The target is the putative mRNA interferase YoeB from Herbaspirillum.

Target sequence: MKLLMTPMAQEDFAFWRRQDGELARRIARLLRRLRDGDSLPAQQVSALPLRLQGLSSVRLNAEHRLVFERLRGRIVVHQCRFHY

Starting antibody Fv, with each chain numbered sequentially: VH: EVQLQESGPSLVKPSQTLSLTCSVTGDSFTSLSWSWIRKFPGNKLEYMGYIFSMGRKWYHPSLKSRISITRDTSKNQYYLQLNSVTTEDTATYYCARYELEYWGQGTSVTVSS VL: DIVLTQSPATLSVTPGDSVSLSCRASQSVGEFLHWYQQKSHESPRLLIKYADDLDSGIPSRFSGSGSGTDFTLSINSVETEDFGMYFCQQQGPLHWTFGGGTKLEIK

The two are predicted to dock like this:
């Protein structure tokens, strides 16, 4: 499973590395689980509305989400800061 | 089904501000980022910028001093404002969804005296 | 800026021919390269995302390949509805840009 991060997701992750190392480490573990194809806790994963078909989110905290897309052989992370 | 429709003036004089509206129908306003793209005469496409669901914005660096992308959640509308236009801003303007899988029909804008 | 150079500028073919369209980036964009089709008087349509992932509803005669700087869109057995403009678009580390396009026209 190949994991790709958009430029926006890379900027978001860099922001967390500077501002909240604990959250950055949790995001890094989440990214590894996605890359490895491991299941995620079901209560943390939500499918987005139909017009966003193909996208999923993982709750990071009250204000922030990681948004990703599962494609053939790939995971694309679109953002990991702010709510969608 | 989601539909996007651009509207605004077809003719703008140099030095004026171009203002366009993208109206979204067939779905809730609350979920998405939207983009503005323009196509110049000669088939050259330029990605102008976007606005994300919580108001997060990105603008093409060559336009950053003149461009504004905003939204009105109560009207399901997204706006492009381009200040100080010249004849080089003559183009067909499109709004589109974040991954560019849905595009509006486009609106032709001519900048001329 | 990352410049995308598409070649050829125009490709004239007969329905049933198989063709390949090239997109070359001035610096690496990884796999963040997408392909669009635009027919006369229509809006662009997404064909392929992330170099080789065919978008939902796109005919299987379309395929994409490449990574880094060198990308190809292939059409196996061109059909009459395939004529039009084809653009590549990159979403790499800098601002997003489009290629200049390839016109696919009937011979």
């Amino acid at each position: 499973m190949k994991l790709l991060m958009t430029p926006m997701a890379q900027e978001d992750f860099a922001f967390w590395r500077r501002q909240d190392g604990e959250l950055a480490r949790r995001i890094a573990r989440l990214l590894r689980r996605l890359r490895d194809g491991d299941s995620l806790p079901a209560q943390q994963v939500s499918a987005l509305p139909l017009r966003l078909q193909g996208l999923s989110s993982v709750r990071l905290n009250a204000e922030h989400r990681l948004v990703f897309e599962r494609l053939r052989g790939r995971i694309v992370v679109h953002q990991c800061r702010f709510h969608y | 089904e989601v539909q996007l429709q651009e509207s605004g003036p077809s003719l703008v004089k140099p030095s004026q501000t171009l203002s366009l509206t993208c109206s979204v129908t067939g779905d809730s306003f609350t979920s998405l980022s939207w983009s503005w793209i323009r196509k110049f005469p000669g088939n050259k496409l330029e990605y102008m910028g976007y606005i994300f669901s919580m108001g997060r914005k990105w603008y093409h660096p060559s336009l950053k001093s003149r461009i504004s992308i905003t939204r009105d959640t109560s009207k399901n509308q997204y706006y492009l404002q381009l200040n100080s236009v010249t004849t080089e801003d003559t183009a067909t303007y499109y709004c589109a969804r974040y991954e560019l899988e849905y595009w509006g029909q486009g609106t032709s804008v001519t900048v001329s005296s | 800026d990352i410049v995308l150079t598409q070649s050829p500028a125009t490709l004239s073919v007969t329905p049933g021919d198989s063709v390949s369209l090239s997109c070359r980036a001035s610096q690496s964009v990884g796999e963040f390269l997408h392909w669009y089709q635009q027919k006369s008087h229509e809006s662009p349509r997404l064909l392929i995302k992330y170099a080789d992932d065919l978008d939902s509803g796109i005919p299987s005669r379309f395929s994409g390949s490449g990574s880094g700087t060198d990308f190809t869109l292939s059409i196996n057995s061109v059909e009459t509805e395939d004529f039009g403009m084809y653009f590549c678009q990159q979403q790499g580390p800098l601002h997003w840009t489009f290629g200049g396009g390839t016109k696919l026209e009937i011979k």

All structures and binding outcomes here are computed predictions, and none has been checked by experiment.

## Mutant 1: heavy-chain 50 and 56

Think of heavy-chain Y to N at position 50, together with R to Y at position 56, as a predicted downgrade to binding. Y50 had only grazed target M8, but R56 had packed against target M8 and F82 and formed a salt bridge with target D12. The mutant could not be placed reliably on the target. Tyrosine lacks the charge for that bridge, a plausible cause, though either mutation could have contributed.

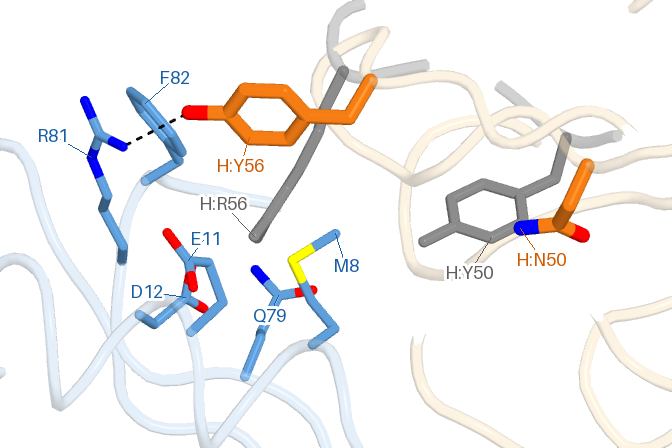
Heavy-chain R56Y and Y50N near target M8, D12 and F82, with old side chains gray, new ones orange and target residues blue. Only one of the repeated predictions is pictured each time, with dashes for its possible hydrogen bonds; the description keeps to bonds found in a majority of the models.

## Mutant 2: heavy-chain 31 and 56

With heavy-chain S to Q at position 31 and R to H at position 56, predicted affinity fell relative to the parent sequence. S31 had been in marginal contact with target R51 and L52. Again no dependable bound structure emerged. Histidine is shorter than arginine and mostly uncharged, so it was probably a poor substitute beside target D12.

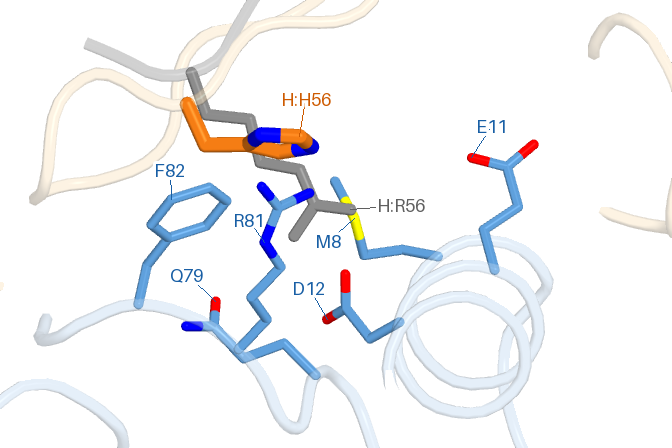
Heavy-chain R56H near target M8, D12 and F82.

## Mutant 3: heavy-chain 31 and 32

Swapped into the parent sequence, heavy-chain S to D at position 31 and L to F at position 32 impaired predicted binding. L32 had rested against target L52, and the mutant's placement was too uncertain to show new contacts. An aspartate near target R51 looked reasonable on charge alone, so the rigid ring at 32 may have been the obstacle. The starting sequence remained the parent.

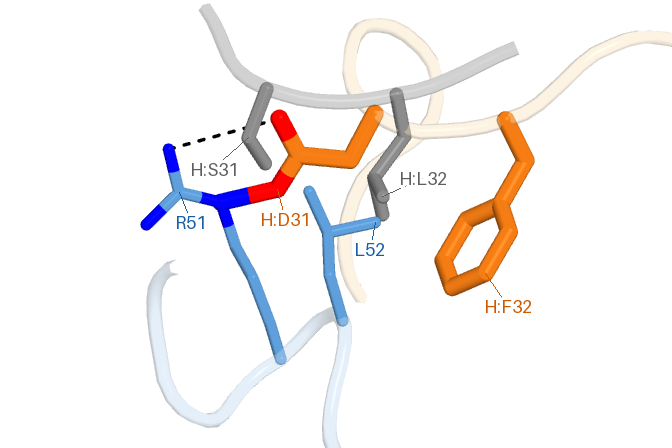
Heavy-chain L32F and S31D near target R51 and L52.

## Mutant 4: heavy-chain 54 and light-chain 94

The binder with heavy-chain M to D at position 54 and light-chain L to R at position 94 was expected to bind more tightly than the parent sequence. M54 had packed on target H83, whereas D54 lay against target F82. Neither light-chain L94 nor R94 made steady contact. Heavy-chain S53 also lost its hydrogen bond to the target H83 backbone, and heavy-chain Y98 left target M8, so the contacts did not explain the gain. Both mutations were kept.

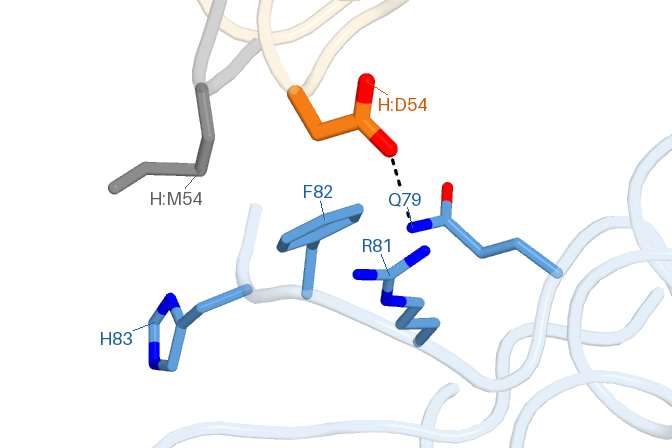
Heavy-chain M54D near target Q79, R81, F82 and H83.

## Mutant 5: light-chain 31 and 53

Carrying light-chain E to Q at position 31 and D to L at position 53, this mutant associated more readily than the parent sequence in the model. E31 had formed salt bridges with target K2 and R74. Q31 gave those up but hydrogen-bonded to K2 and still packed on target K2 and L4. D53 had only brushed the target, while L53 settled against target L71 and R74. Leucine suits a neighboring leucine and the aliphatic stem of an arginine, which may have outweighed the lost charge pairs. Both were carried forward.

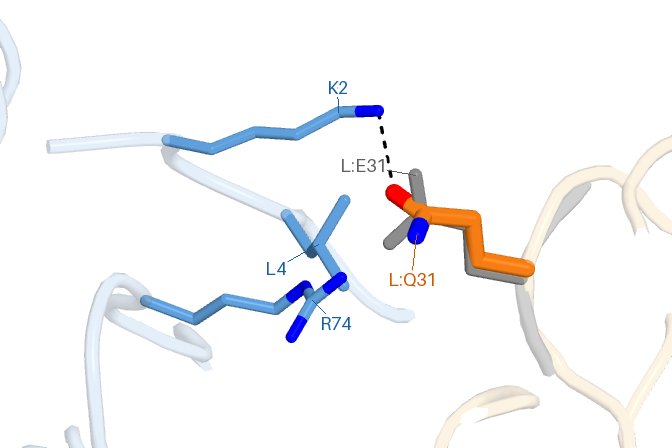
Light-chain E31Q near target K2, L4 and R74.

## Mutant 6: heavy-chain 52 and 53

Heavy-chain F to Y at position 52 and S to L at position 53 amounted to a predicted upgrade. Y52 kept the packing on target M8 but lost that on target Q79. L53, like the serine, lay against target Y84, offering the ring more nonpolar surface.

Nearby, heavy-chain D54 gained a hydrogen bond to target Q79, and heavy-chain Y98 began packing on and hydrogen-bonding to target H78. Heavy-chain R56 was no longer close to the like-charged target R81, although light-chain K49 lost its salt bridge with target E69. The benefit may have come from this wider adjustment. Both mutations stayed.

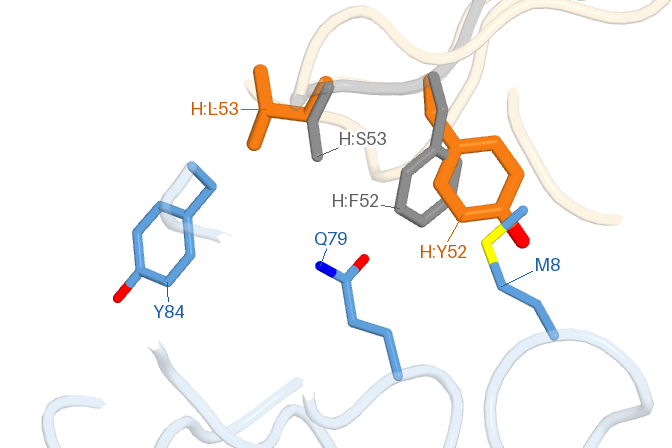
Heavy-chain F52Y and S53L near target M8, Q79 and Y84.

## Mutant 7: light-chain 50 and 94

With light-chain Y to R at position 50 and R to H at position 94, computed affinity dropped far below that of the parent sequence. Y50 had covered target L71 and V76 and made a backbone hydrogen bond with target R74. R50 kept V76 and gained a salt bridge with target E69, but lost the other two contacts. Position 94 had no steady contact either way. A charge pair was apparently poor compensation for a ring on this hydrophobic patch.

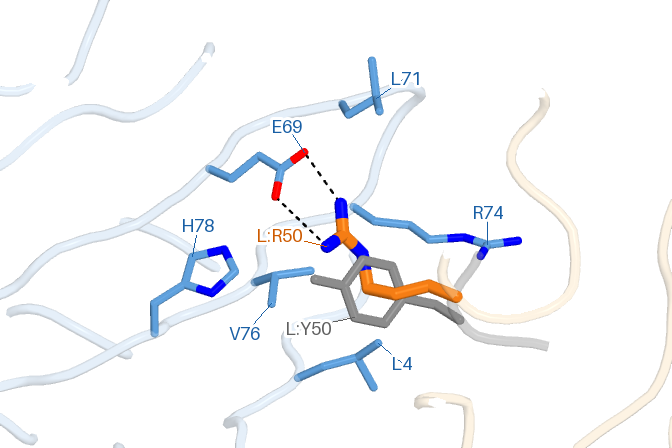
Light-chain Y50R near target E69, L71, R74 and V76.

## Mutant 8: light-chain 32 and 92

Introducing light-chain F to L at position 32 and G to M at position 92 weakened modelled binding. F32 had packed on target M5 and T6, whereas L32 only skimmed M5. M92, despite its size, made no more contact with target P7 than glycine had. Light-chain Y50 picked up target L4, but heavy-chain D54 lost its hydrogen bond to target Q79. Reduced packing at 32 or added bulk at 92 could have been responsible.

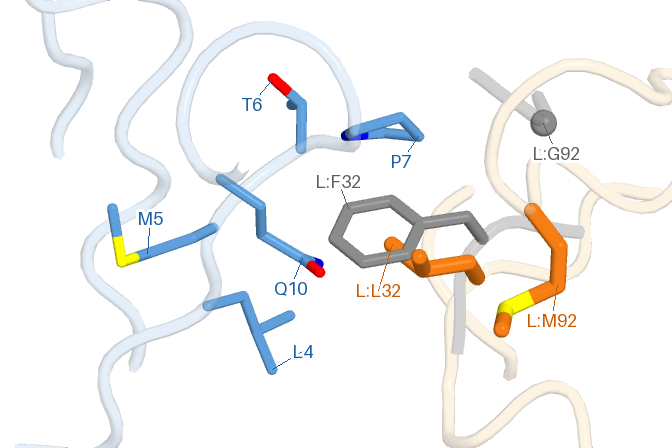
Light-chain F32L and G92M near target L4, M5, T6 and P7.

## Mutant 9: heavy-chain 98 and light-chain 91

The binder with heavy-chain Y to F at position 98 and light-chain Q to A at position 91 was predicted to bind more avidly than the parent sequence. Removing the hydroxyl cost the hydrogen bond to target H78, but F98 still packed there and also reached target L55, suggesting that the site suited a nonpolar ring. Light-chain 91 stayed at the fringe of target P7. Heavy-chain W58 gained packing on target M8, and light-chain K49 recovered its bridge with target E69. Both mutations joined the parent sequence.

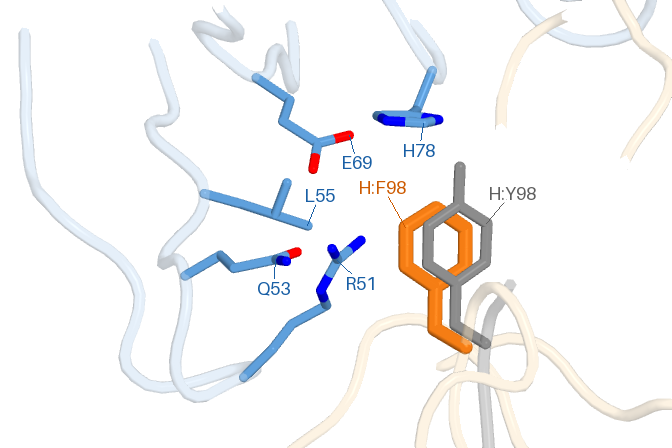
Heavy-chain Y98F near target L55, E69 and H78.

## Mutant 10: heavy-chain 52 and light-chain 50

Bearing heavy-chain Y to F at position 52 and light-chain Y to R at position 50, this mutant was modelled to associate far less readily than the parent sequence. The tyrosines had covered target M8 and the target L71/V76 patch, respectively, and without them no convincing complex formed. F52 had been compatible with earlier complexes, while R50 had now appeared in two large losses, making it the likelier cause.

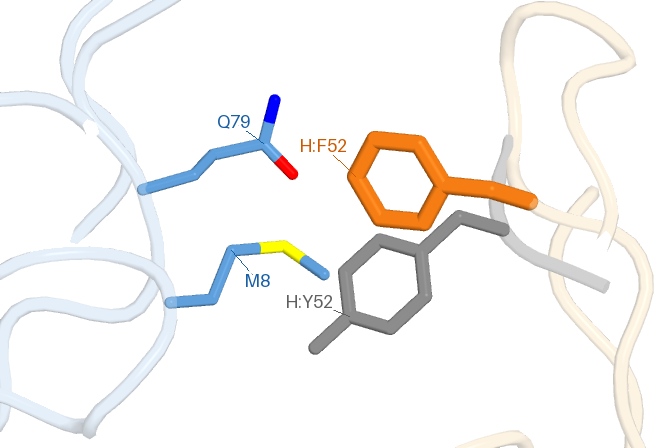
Heavy-chain Y52F near target M8 and Q79, with the mutant laid onto the parent's pose.

## Mutant 11: heavy-chain 56 and light-chain 32

Think of heavy-chain R to N at position 56 plus light-chain F to M at position 32 as a large predicted downgrade. N56 kept none of the arginine's contacts with target M8, D12 and F82. M32 held only target L4, where F32 had spanned L4 through P7. The binder shifted, gaining some packing on target M8 and K2 but losing other contacts, including the heavy-chain D54 hydrogen bond to target Q79. Weakening two anchors at once probably let it slip.

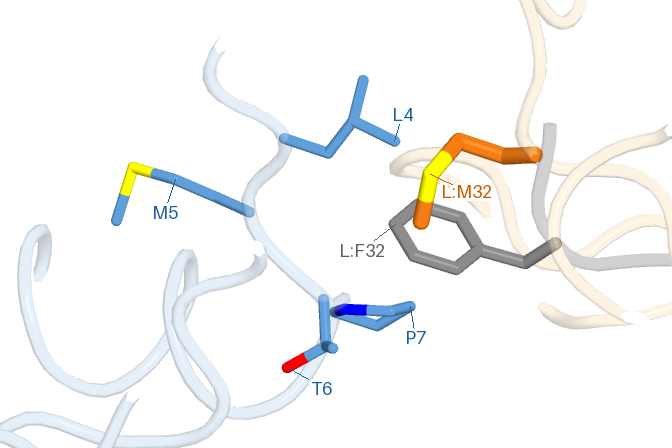
Light-chain F32M near target L4, M5, T6 and P7.

## Mutant 12: heavy-chain 56 and light-chain 53

With heavy-chain R to K at position 56 and light-chain L to F at position 53, predicted affinity decreased relative to the parent sequence. Lysine preserved the charge, yet made no bridge with target D12, left target F82 and only grazed target M8. Heavy-chain W58 lost M8 too. Light-chain F53 kept target L71 but not R74. Arginine's reach and flat guanidinium group seemed to matter beyond charge, although F53 may have shared the blame.

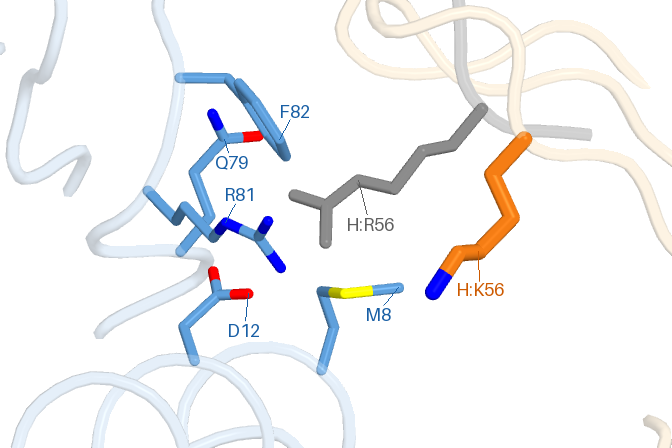
Heavy-chain R56K near target M8, D12 and F82.

## Mutant 13: heavy-chain 32 and light-chain 52

Swapped into the parent sequence, heavy-chain L to F at position 32 and light-chain D to G at position 52 severely impaired predicted binding. By now L32 nestled against target L55, V67 and H78, while D52 formed a salt bridge with target R74. As in mutant 3, which also had heavy-chain F32, no reliable placement was found. The ring may have been too bulky, and glycine could not supply the salt bridge.

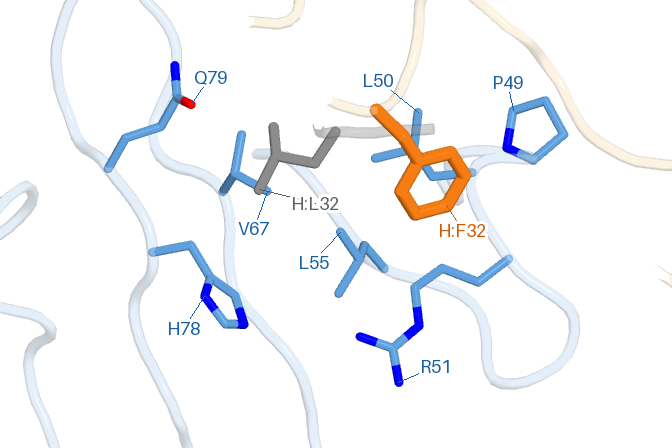
Heavy-chain L32F near target L55, V67 and H78, with the mutant laid onto the parent's pose.

## Mutant 14: light-chain 93 and 96

The binder with light-chain P to S at position 93 and W to Y at position 96 was expected to hold the target more tightly than the parent sequence. S93 barely reached target P7, on which the proline had packed, and light-chain F32 lost P7 as well. Neither residue at 96 made steady contact. However, light-chain R94 now packed on target E11. Replacing the rigid proline may have let the loop present that arginine better, though this was not tested separately. Both mutations were kept.

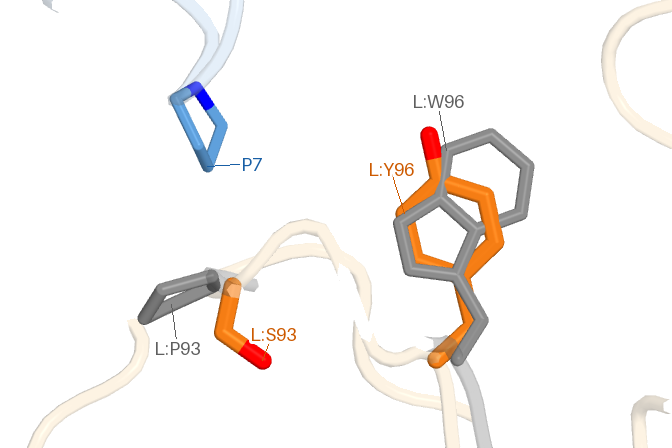
Light-chain P93S and W96Y, shown with target P7.

## Mutant 15: light-chain 55 and 92

Carrying light-chain D to Q at position 55 and G to A at position 92, this mutant associated about as readily as the parent sequence in the model. Position 55 had no steady contact before or after, and A92 only skirted target P7, as glycine had. Light-chain Q31 lost its hydrogen bond to target K2 at no evident cost. These peripheral mutations were not kept.

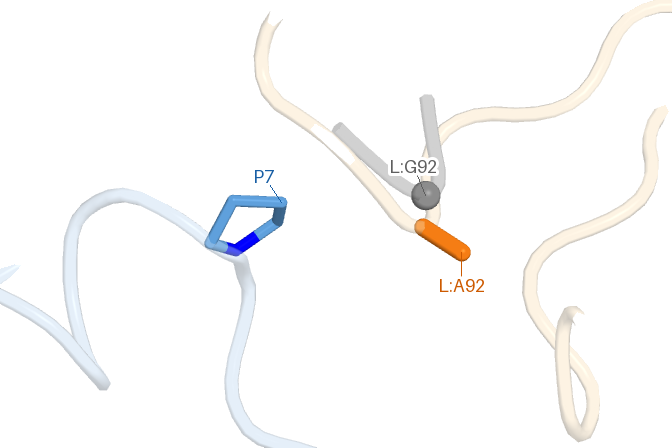
Light-chain G92A near target P7.

## Mutant 16: heavy-chain 52 and light-chain 49

Heavy-chain Y to L at position 52 with light-chain K to Y at position 49 came out as a predicted downgrade. L52 still packed on target M8. At framework position 49, tyrosine traded the salt bridge with target E69 for packing on target L71, and light-chain Q31 again lost its hydrogen bond to target K2. With L71 already covered by light-chain Y50 and L53, the trade probably offered little, though losing the ring at 52 may also have hurt.

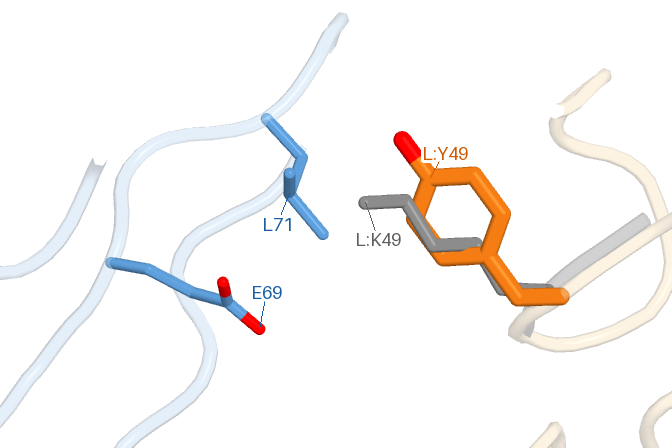
Light-chain K49Y near target E69 and L71.

## Mutant 17: light-chain 30 and 32

With light-chain G to S at position 30 and F to L at position 32, predicted affinity roughly matched that of the parent sequence. S30 made slight contact with target L4, where glycine had no steady contact. L32 kept L4 but lost target M5 and T6, while light-chain Y50 gained L4, perhaps compensating. Leucine was therefore tolerable here, hinting that M92 or the different background mattered in mutant 8. Neither mutation was kept.

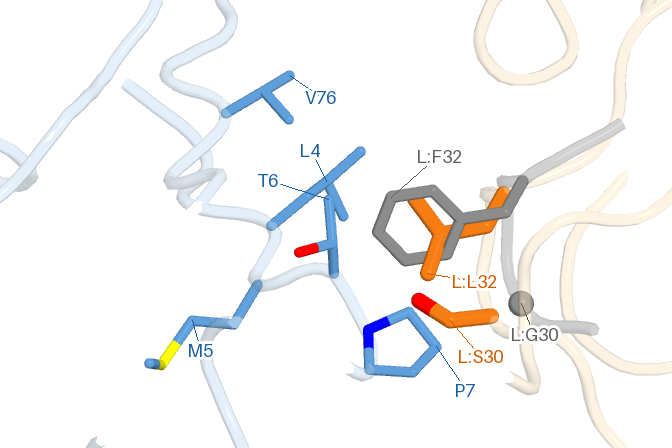
Light-chain F32L and G30S near target L4, M5 and T6.

## The resulting design

Mutant 14 was the best overall, with a confidently modelled interface and far better predicted binding than the start. It combined the mutations from mutants 4, 5, 6, 9 and 14.

Final sequence: VH: EVQLQESGPSLVKPSQTLSLTCSVTGDSFTSLSWSWIRKFPGNKLEYMGYIYLDGRKWYHPSLKSRISITRDTSKNQYYLQLNSVTTEDTATYYCARFELEYWGQGTSVTVSS VL: DIVLTQSPATLSVTPGDSVSLSCRASQSVGQFLHWYQQKSHESPRLLIKYADLLDSGIPSRFSGSGSGTDFTLSINSVETEDFGMYFCQQAGSRHYTFGGGTKLEIK

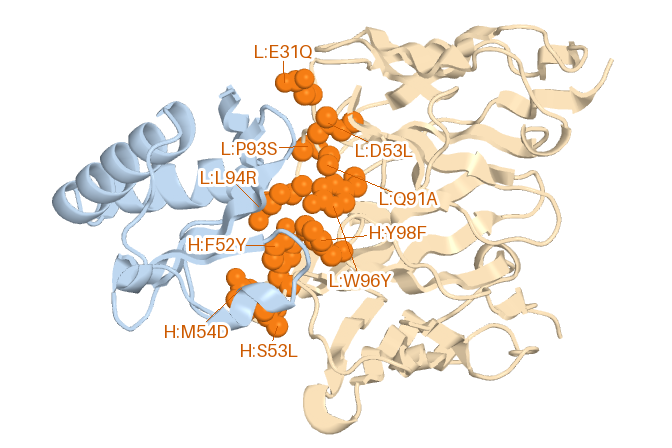
The whole final complex, with the target pale blue, the binder pale orange and side chains that differ from the start as orange spheres.

## What the target wants

Because mutations came in pairs, preferences at single positions remain inferences. On the heavy chain, the predictions favor arginine at 56, bridging to target D12 while packing on target M8 and F82. They favor L32 and F98 against target L55 and H78, an aromatic residue at 52 on target M8, L53 on target Y84, and D54 hydrogen-bonding to target Q79.

On the light chain, they favor Y50 and L53 over the patch formed by target L71, R74 and V76, flanked by salt bridges from K49 to target E69 and from D52 to target R74. Q31 and F32 cover the target's N-terminal strand, although leucine can serve at 32. R94 forms a salt bridge with target E11 in the final model.

The predictions argue against replacing heavy-chain R56, even with lysine, enlarging heavy-chain L32 to phenylalanine, or putting arginine at light-chain 50. Overall, they favor well-fitted nonpolar packing bordered by a few well-placed charges.